The binder, an antibody Fv, covers a surface of strands, loops and an adjoining helical face on a PARP-type domain-containing protein from a Candidatus Rokubacteria bacterium. All structures and outcomes here come from computation, not from laboratory measurement.

Target: MNTQEALRRLIRRKLSDGRLPSDRIPTVWGTPSDGEKCDACDSILAKDQLLMEGTSLAGGRPVQFHVTCFQIWDEERRVLDGEAHRSSS

Starting design: VH: EVQLLESGGGLVQPGGSLRLSCAASGFTFSKYNMSWVRQAPGKGLEWVSTIKHGSDISYDAESVKGRFTISRDNSKNTLYLQMNSLRAEDTAVYYCAKYHFQVTDDGSKFRWDPWGQGTLVTVSS VL: QSALTQPRSVSGSPGQSVTISCTGTRSDVGGFAYISWYQQHPGKAPKVIIYDVSRRASGVPDRFSGSKSGNTASLTISGLQAEDEADYYCSAATDTPGLFGGGTKVTVL

Computed backbone of the complex, before any changes:
């Protein structure tokens, strides 16, 4: 199993058990990091990496990601949202 | 209108120093990340450094790390690049650019927009 | 510094289409999603023309279009006009900041 597939499975698990938000995407900004912890992979962002940051829906706490982790989270939450709409209608 | 105006370029000897300035207007400067991007004569665009809005947090290209320092003065709407230990390969037009990276349900904005006119730095003996 | 590969030049006659490729590495897993394209005429600053892979910046003619497939983004200029003769750069946001392609000169024959 390659690193990308392991990361996607971790993010999928965190979405299903609520450790990551699955609702409508907030506004997320890319900015220089200052040693933040990525909410997806739990690793610290390196100083020369971009940080994706924003506030989760309903005025929740800030969310913080690597760019790659954010992309995967965004993809997987949209799949989960699409499944929820099909199931509940 | 949003404007970015670079200054401070010139001729300098190898090992010398120069400080570039970029005067910003037409937007709330302190709320945006800002970048320097350079272009050597006849060559492509090379990102140099980006500084975070509202702070001194920044990151630099490996080619300039330890030699160049990006900074900002939000009270003067001015971005700076302190260039030390200059080398011939630092010869370039240096552009100031406003950095956008924003993602919403409607899509993303990832771009430098706008750019200043550039200021030429020539490192030559 | 560039990890984005572009052809050095492309050319076409007025009215034809040209396509410029921008290829990144597969280490950008989760997609090659955040792409922008810049046009630069001689002696001028770059100007963003395409962002979000395929969205045109304000005032950019609809003959400019963008797409991607896998780790390759493409800029297509259809209905080529003399004023399209310029250098074109791609950029991508990945975990590594500030990636630009090497640039492509478009020549209108």
């Amino acid at each position: 199993m390659n690193t990308q597939e392991a990361l996607r499975r971790l993010i999928r698990r965190k979405l299903s058990d609520g450790r990551l938000p699955s609702d409508r995407i907030p506004t997320v900004w890319g900015t220089p990091s200052d040693g933040e912890k990525c909410d997806a992979c739990d690793s610290i962002l390196a100083k020369d990496q971009l940080l994706m940051e924003g506030t989760s829906l309903a005025g929740g706490r800030p969310v913080q990601f690597h760019v790659t982790c954010f992309q995967i989270w965004d993809e997987e939450r949209r799949v989960l949202d699409g499944e929820a709409h099909r199931s509940s209608s | 209108e949003v404007q970015l105006l670079e200054s401070g370029g010139g001729l300098v000897q190898p090992g010398g120093s120069l400080r570039l300035s970029c005067a910003a207007s037409g937007f709330t400067f302190s709320k945006y990340n800002m970048s320097w991007v350079r272009q050597a004569p006849g060559k492509g665009l090379e990102w140099v450094s980006t500084i975070k809005h509202g702070s001194d947090i920044s990151y630099d290209a490996e080619s300039v790390k330890g030699r160049f320092t990006i900074s900002r003065d939000n009270s003067k709407n001015t971005l700076y690049l302190q260039m030390n230990s200059l080398r011939a390969e630092d010869t370039a037009v240096y552009y100031c650019a406003k950095y956008h990276f924003q993602v919403t349900d409607d899509g993303s904005k990832f771009r430098w927009d706008p750019w200043g006119q550039g200021t030429l730095v020539t490192v030559s003996s | 510094q560039s990890a984005l590969t572009q052809p050095r030049s492309v050319s076409g006659s007025p009215g034809q289409s040209v396509t410029i490729s921008c290829t990144g590495t597969r280490s950008d897993v989760g997609g090659f999603a955040y792409i922008s394209w810049y046009q630069q005429h001689p002696g001028k600053a770059p100007k963003v023309i395409i962002y979000d892979v395929s969205r045109r910046a304000s005032g950019v003619p609809d003959r400019f279009s963008g797409s991607k497939s896998g780790n390759t983004a493409s800029l297509t200029i259809s209905g080529l006009q003399a004023e399209d003769e310029a250098d074109y750069y791609c950029s991508a946001a990945t975990d590594t900041p500030g990636l630009f392609g090497g640039g492509t000169k478009v020549t209108v024959l």

HC and LC mark the binder's heavy and light chains, each numbered sequentially rather than by an antibody scheme. Residues without either label belong to the target. Each step modifies, and is compared with, the best design so far.

## Step 1: HC I57P

HC Ile57, in CDR-H2, packs against the target's Pro32 and Asp34. Proline here is predicted to boost binding and is carried forward. It keeps these contacts and adds Ser33, although HC Asn33 loses its hydrogen bonds to Gly30 and Thr31. The rigid ring may steady the loop against this stretch of the target.

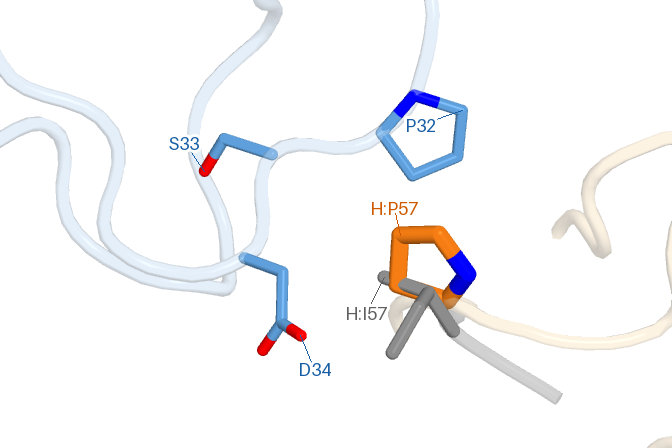
HC I57P beside Pro32, Ser33 and Asp34, with the old side chain gray, the new one orange and target residues blue. Only one of the repeated predictions is pictured each time, with dashes for its possible hydrogen bonds; a bond that most other predictions lack is treated as absent in the text.

## Step 2: HC Y99F

HC Tyr99, in CDR-H3, only grazes Gly30 and Leu50. With phenylalanine the modelled interface improves, and the substitution is kept. The ring still brushes Gly30, while HC Thr50 gains contact with Pro32 and HC Pro57 loses Ser33. Dropping the hydroxyl may suit these nonpolar surroundings, but the contacts offer no clear explanation.

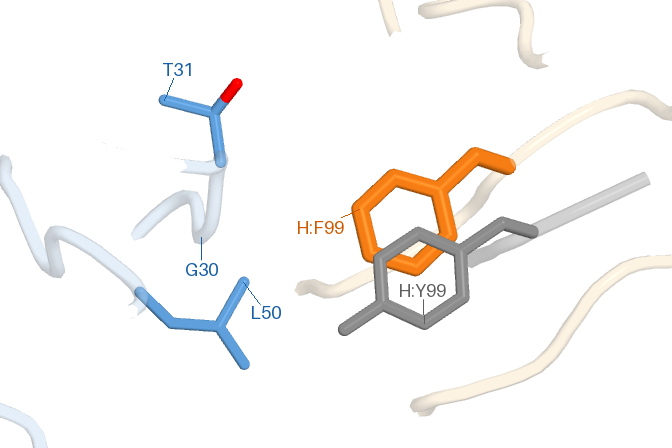
HC Y99F near the target's Gly30, Thr31 and Leu50.

## Step 3: LC D95G

LC Asp95, in CDR-L3, hydrogen-bonds to the backbone of Val67 and Thr68 and to the Thr68 side chain, against which it also packs; its own backbone bonds to Gln49. The glycine variant is a poorer predicted binder and is dropped. A backbone hydrogen bond to Leu50 forms, and LC Pro97 packs there too, but neither apparently replaces the carboxylate's hold on the start of the helix.

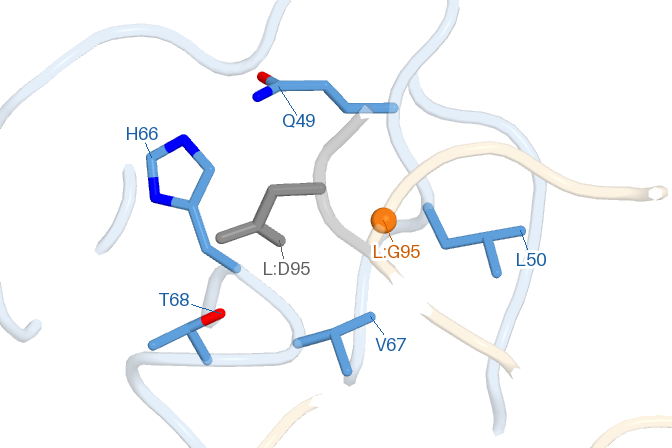
LC D95G with the target's Gln49, Leu50, His66, Val67 and Thr68.

## Step 4: LC G30R

LC Gly30, in CDR-L1, lies at the fringe of Gln4, Thr68 and Gln71. Arginine leaves predicted binding about the same and is not adopted. It rests against Gln4, a peripheral contact that seems to add little.

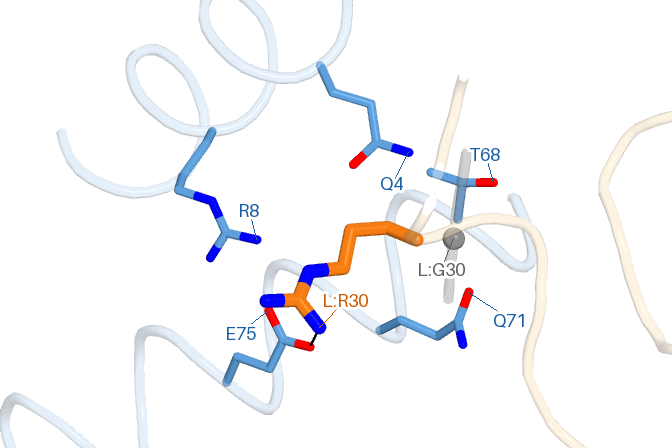
LC G30R near the target's Gln4, Arg8, Thr68, Gln71 and Glu75.

## Step 5: LC D95W

Tryptophan replaces LC Asp95, the hydrogen-bonding partner of Gln49, Val67 and Thr68. The modelled interface deteriorates sharply, and aspartate stays. The indole packs against Asp48 and makes none of the old bonds. As with glycine, the missing carboxylate probably matters, and the added bulk may compound the loss.

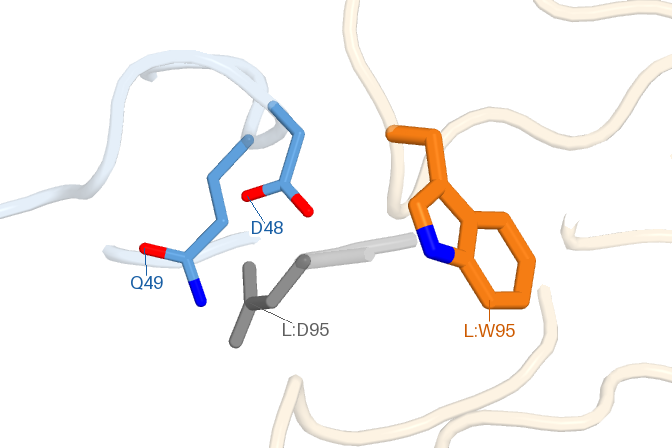
LC D95W with the target's Asp48 and Gln49, the old binder overlaid on the new pose.

## Step 6: LC Y34I

LC Tyr34, in CDR-L1, lies against the helical residues Val67 and Gln71. Isoleucine is predicted to diminish binding and is rejected. It makes no steady target contact, and HC Thr50 loses Pro32. The shorter, branched side chain probably cannot reach the helix.

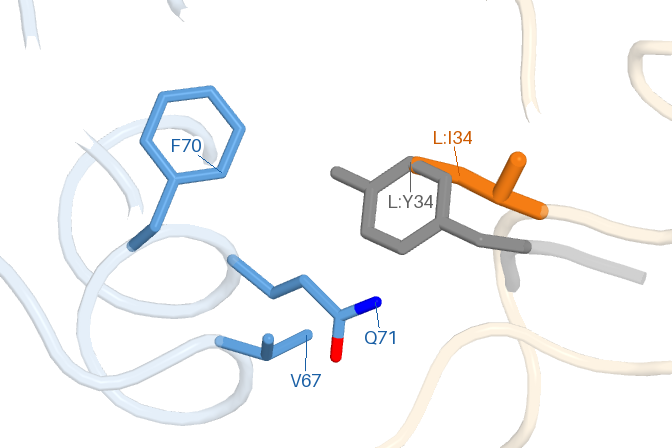
LC Y34I beside the target's Val67, Phe70 and Gln71.

## Step 7: HC S55G/G107T

Neither HC Ser55 in CDR-H2 nor HC Gly107 in CDR-H3 touches the target consistently. The double variant is a better predicted binder, and both substitutions are carried forward. The new residues also lack steady contacts, but HC Pro57 gains packing on Pro32 and Ser33, while HC Asp56 approaches the like-charged Asp34. An indirect effect on loop shape is plausible, though neither substitution can be credited alone.

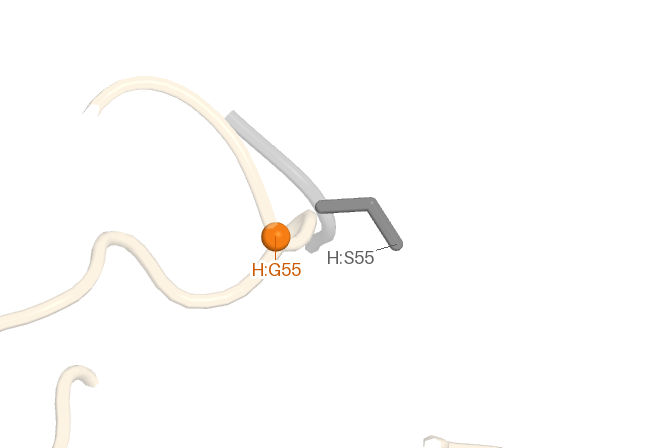
HC S55G, with the old binder overlaid on the new pose and no target residue near enough to draw.

## Step 8: HC Q102R

HC Gln102, in CDR-H3, packs against Thr27 and Trp29. Arginine gives a poorer predicted binder and is set aside. It retains both contacts, but HC His100 loses Trp29 and HC Tyr59 loses Leu50. The longer, charged side chain may disturb how its neighbors sit.

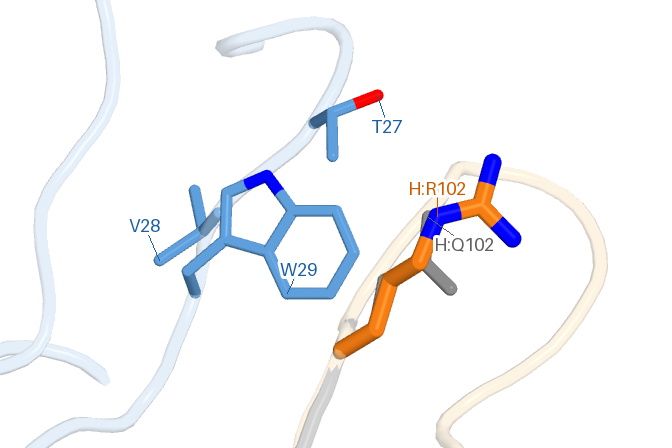
HC Q102R with the target's Thr27, Val28 and Trp29.

## Step 9: LC G31L

LC Gly31, in CDR-L1, just brushes Gln71. With leucine the modelled interface is no better or worse, so glycine remains. Leucine packs against Gln71 and Ile72, and HC Phe101 gains Val67, yet this extra packing brings no evident benefit.

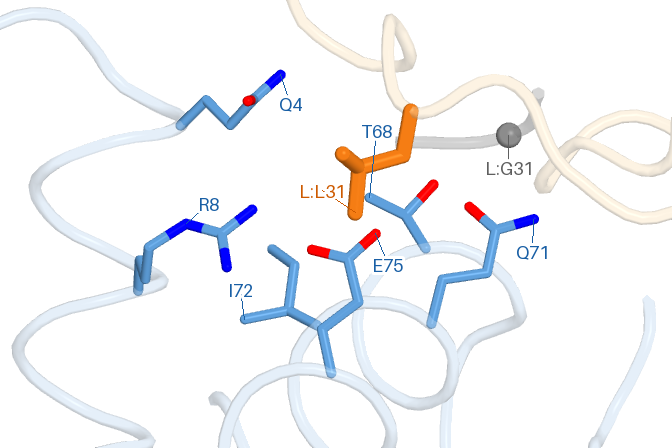
LC G31L near the target's Gln71 and Ile72, the old binder overlaid on the new pose.

## Step 10: HC I51M/V103N

HC Ile51, in CDR-H2, scarcely meets Pro32, whereas HC Val103, in CDR-H3, pairs its backbone with Val28 and packs against Phe70. Together the substitutions are predicted to diminish binding greatly, and both are discarded. The variant cannot be placed reliably on the target. A polar amide may be ill suited to the patch at Phe70, but the methionine could also contribute.

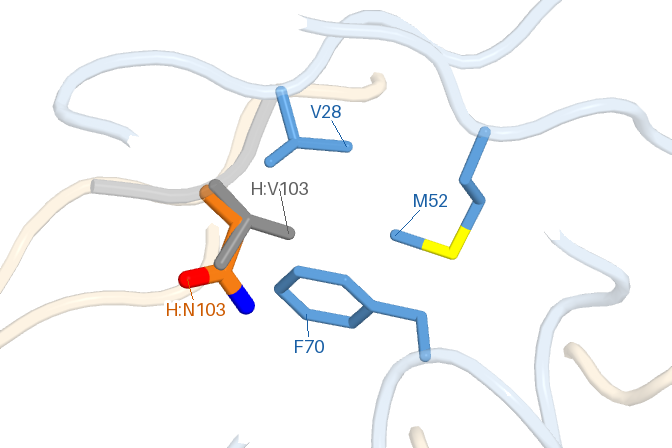
HC V103N with the target's Val28, Met52 and Phe70.

## Step 11: LC T96S

LC Thr96, in CDR-L3, makes only glancing contact with Asp48. Serine leaves predicted binding essentially unchanged and is not kept. It grazes Asp48 in the same way, and LC Pro97 now packs there. The threonine methyl group appears dispensable.

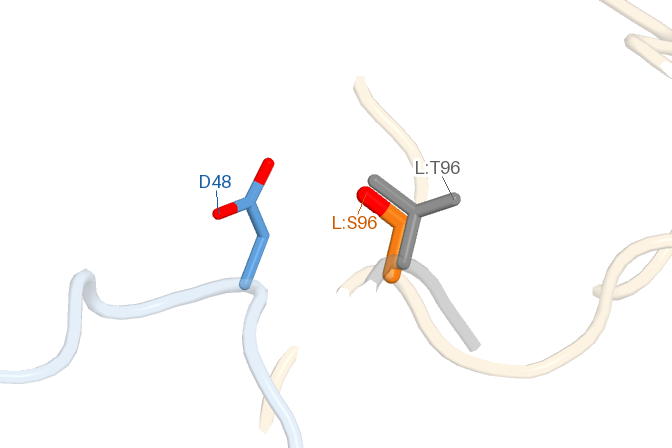
LC T96S beside the target's Asp48.

## Step 12: LC G31R

Arginine replaces LC Gly31 at the edge of Gln71. The variant is a comparable predicted binder and is not taken forward. It forms a salt bridge with Glu75 but also nears the positive Arg8. These effects may cancel, or, given the leucine result, the position may simply matter little.

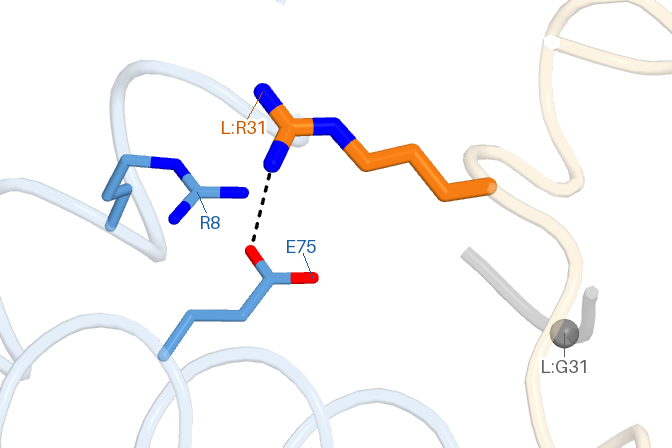
LC G31R with the target's Arg8 and Glu75, the old binder overlaid on the new pose.

## Step 13: HC F101D

HC Phe101, in CDR-H3, forms a backbone hydrogen bond with Gly30 and packs over Gly30, Leu50 and Met52. With aspartate the modelled interface deteriorates severely, and the substitution is rejected. No dependable pose emerges. The likely cause is a small polar group, here also charged, where a large ring covers hydrophobic surface.

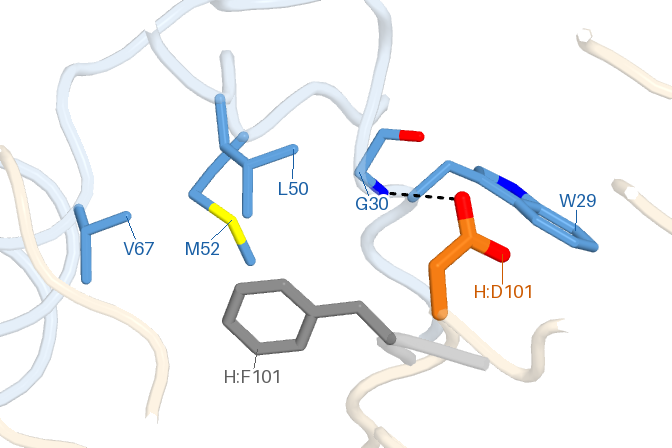
HC F101D among the target's Trp29, Gly30, Leu50, Met52 and Val67.

## Step 14: HC F101S

Serine replaces the same HC Phe101 ring over Gly30, Leu50 and Met52. This variant is a far poorer predicted binder, so phenylalanine stays. Again the pose is uncertain. Because serine is neutral, the loss of nonpolar bulk explains both results better than charge alone does.

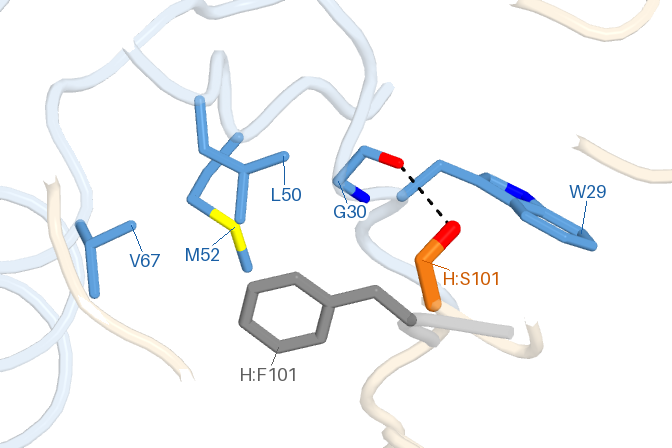
HC F101S among the target's Trp29, Gly30, Leu50, Met52 and Val67.

## Step 15: HC P57A

HC Pro57 packs along Pro32, Ser33 and Asp34. Alanine is predicted to diminish binding, and proline is retained. Like the original isoleucine, alanine touches Pro32 and Asp34 but misses Ser33, which suggests that proline's shape and rigidity count for more than size.

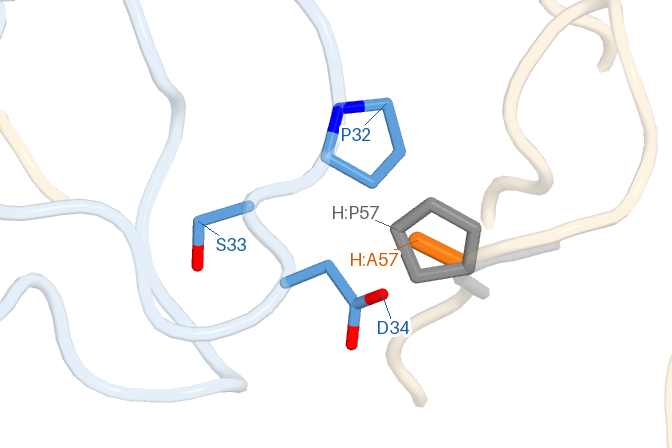
HC P57A beside the target's Pro32, Ser33 and Asp34.

## Step 16: HC N33L/LC F32N

In the best design so far, HC Asn33 in CDR-H1 hydrogen-bonds to the Gly30 backbone, while LC Phe32 in CDR-L1 has no lasting target contact. The modelled interface deteriorates, and neither substitution is kept. The leucine packs against Thr31 and Pro32, the asparagine meets Gln71, and HC His100 loses Trp29. The missing hydrogen bond may be responsible, but the two effects cannot be separated.

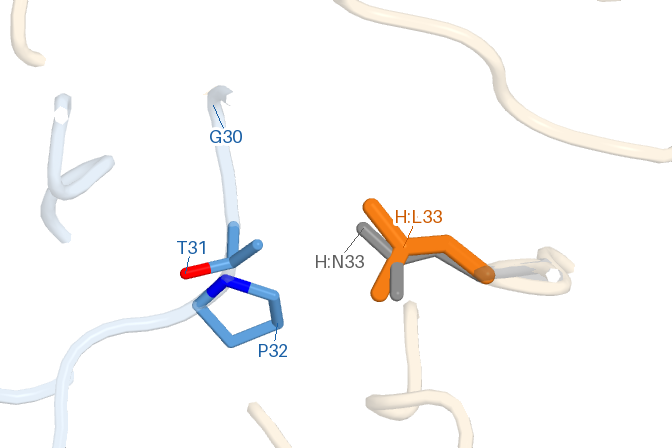
HC N33L with the target's Gly30, Thr31 and Pro32.

## Step 17: HC Y59D/V103L

HC Tyr59, in CDR-H2, packs against Pro32, Asp48, Gln49 and Leu50, and HC Val103 engages Val28 and Phe70. The pair gives a poorer predicted binder and is dropped. The leucine keeps the old contacts and adds packing on Val28 and Met52, but the aspartate has no steady partner. HC Lys52 gains a salt bridge to Glu36, while HC Asn33 loses Gly30 and HC Pro57 loses Pro32 and Ser33. Removing the tyrosine's broad packing is the likelier cause, although neither substitution is tested alone.

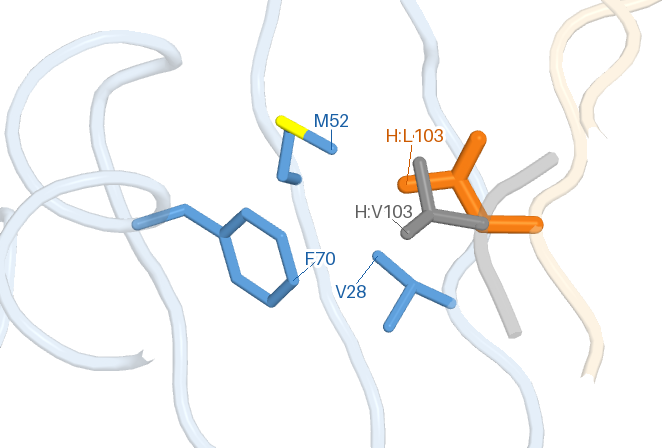
HC V103L with the target's Val28, Met52 and Phe70.

## The resulting design

The best design overall is that of step 7, carrying HC S55G/I57P/Y99F/G107T and the original light chain. It is a far better predicted binder than the starting design, and its interface is modelled with confidence.

Final design: VH: EVQLLESGGGLVQPGGSLRLSCAASGFTFSKYNMSWVRQAPGKGLEWVSTIKHGGDPSYDAESVKGRFTISRDNSKNTLYLQMNSLRAEDTAVYYCAKFHFQVTDDTSKFRWDPWGQGTLVTVSS VL: QSALTQPRSVSGSPGQSVTISCTGTRSDVGGFAYISWYQQHPGKAPKVIIYDVSRRASGVPDRFSGSKSGNTASLTISGLQAEDEADYYCSAATDTPGLFGGGTKVTVL

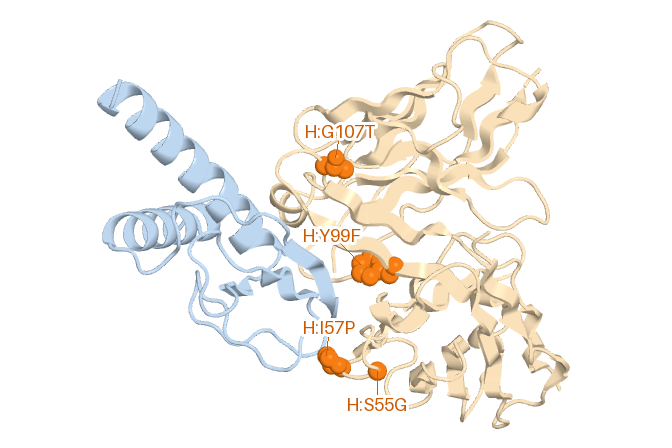
The final complex, with the target pale blue, the binder pale orange and side chains that differ from the start as orange spheres.

## What the target favors

The predictions favor a CDR-H3 that pairs its backbone with the target's Val28 and Gly30 and lays a large nonpolar ring, HC Phe101, over Leu50 and Met52. Nearby they prefer phenylalanine to tyrosine at HC 99 and glutamine to arginine at HC 102. Proline at HC 57 suits the stretch from Pro32 to Asp34. On the helical side, they favor the small hydrogen-bonding carboxylate of LC Asp95 at Val67 and Thr68, and the aromatic reach of LC Tyr34.

Support for a nonpolar residue at HC 103, an aromatic at HC 59 and a hydrogen-bonding amide at HC 33 comes only from paired substitutions, as does that for HC Gly55 and HC Thr107. HC Asp105 forms modelled salt bridges with Arg24, Arg77 and Arg78 but is never varied.

The predictions argue most strongly against small polar residues at HC 101 and tryptophan at LC 95. The substitutions tried at LC 30, 31 and 96 are tolerated, but their added contacts at the rim bring no predicted gain.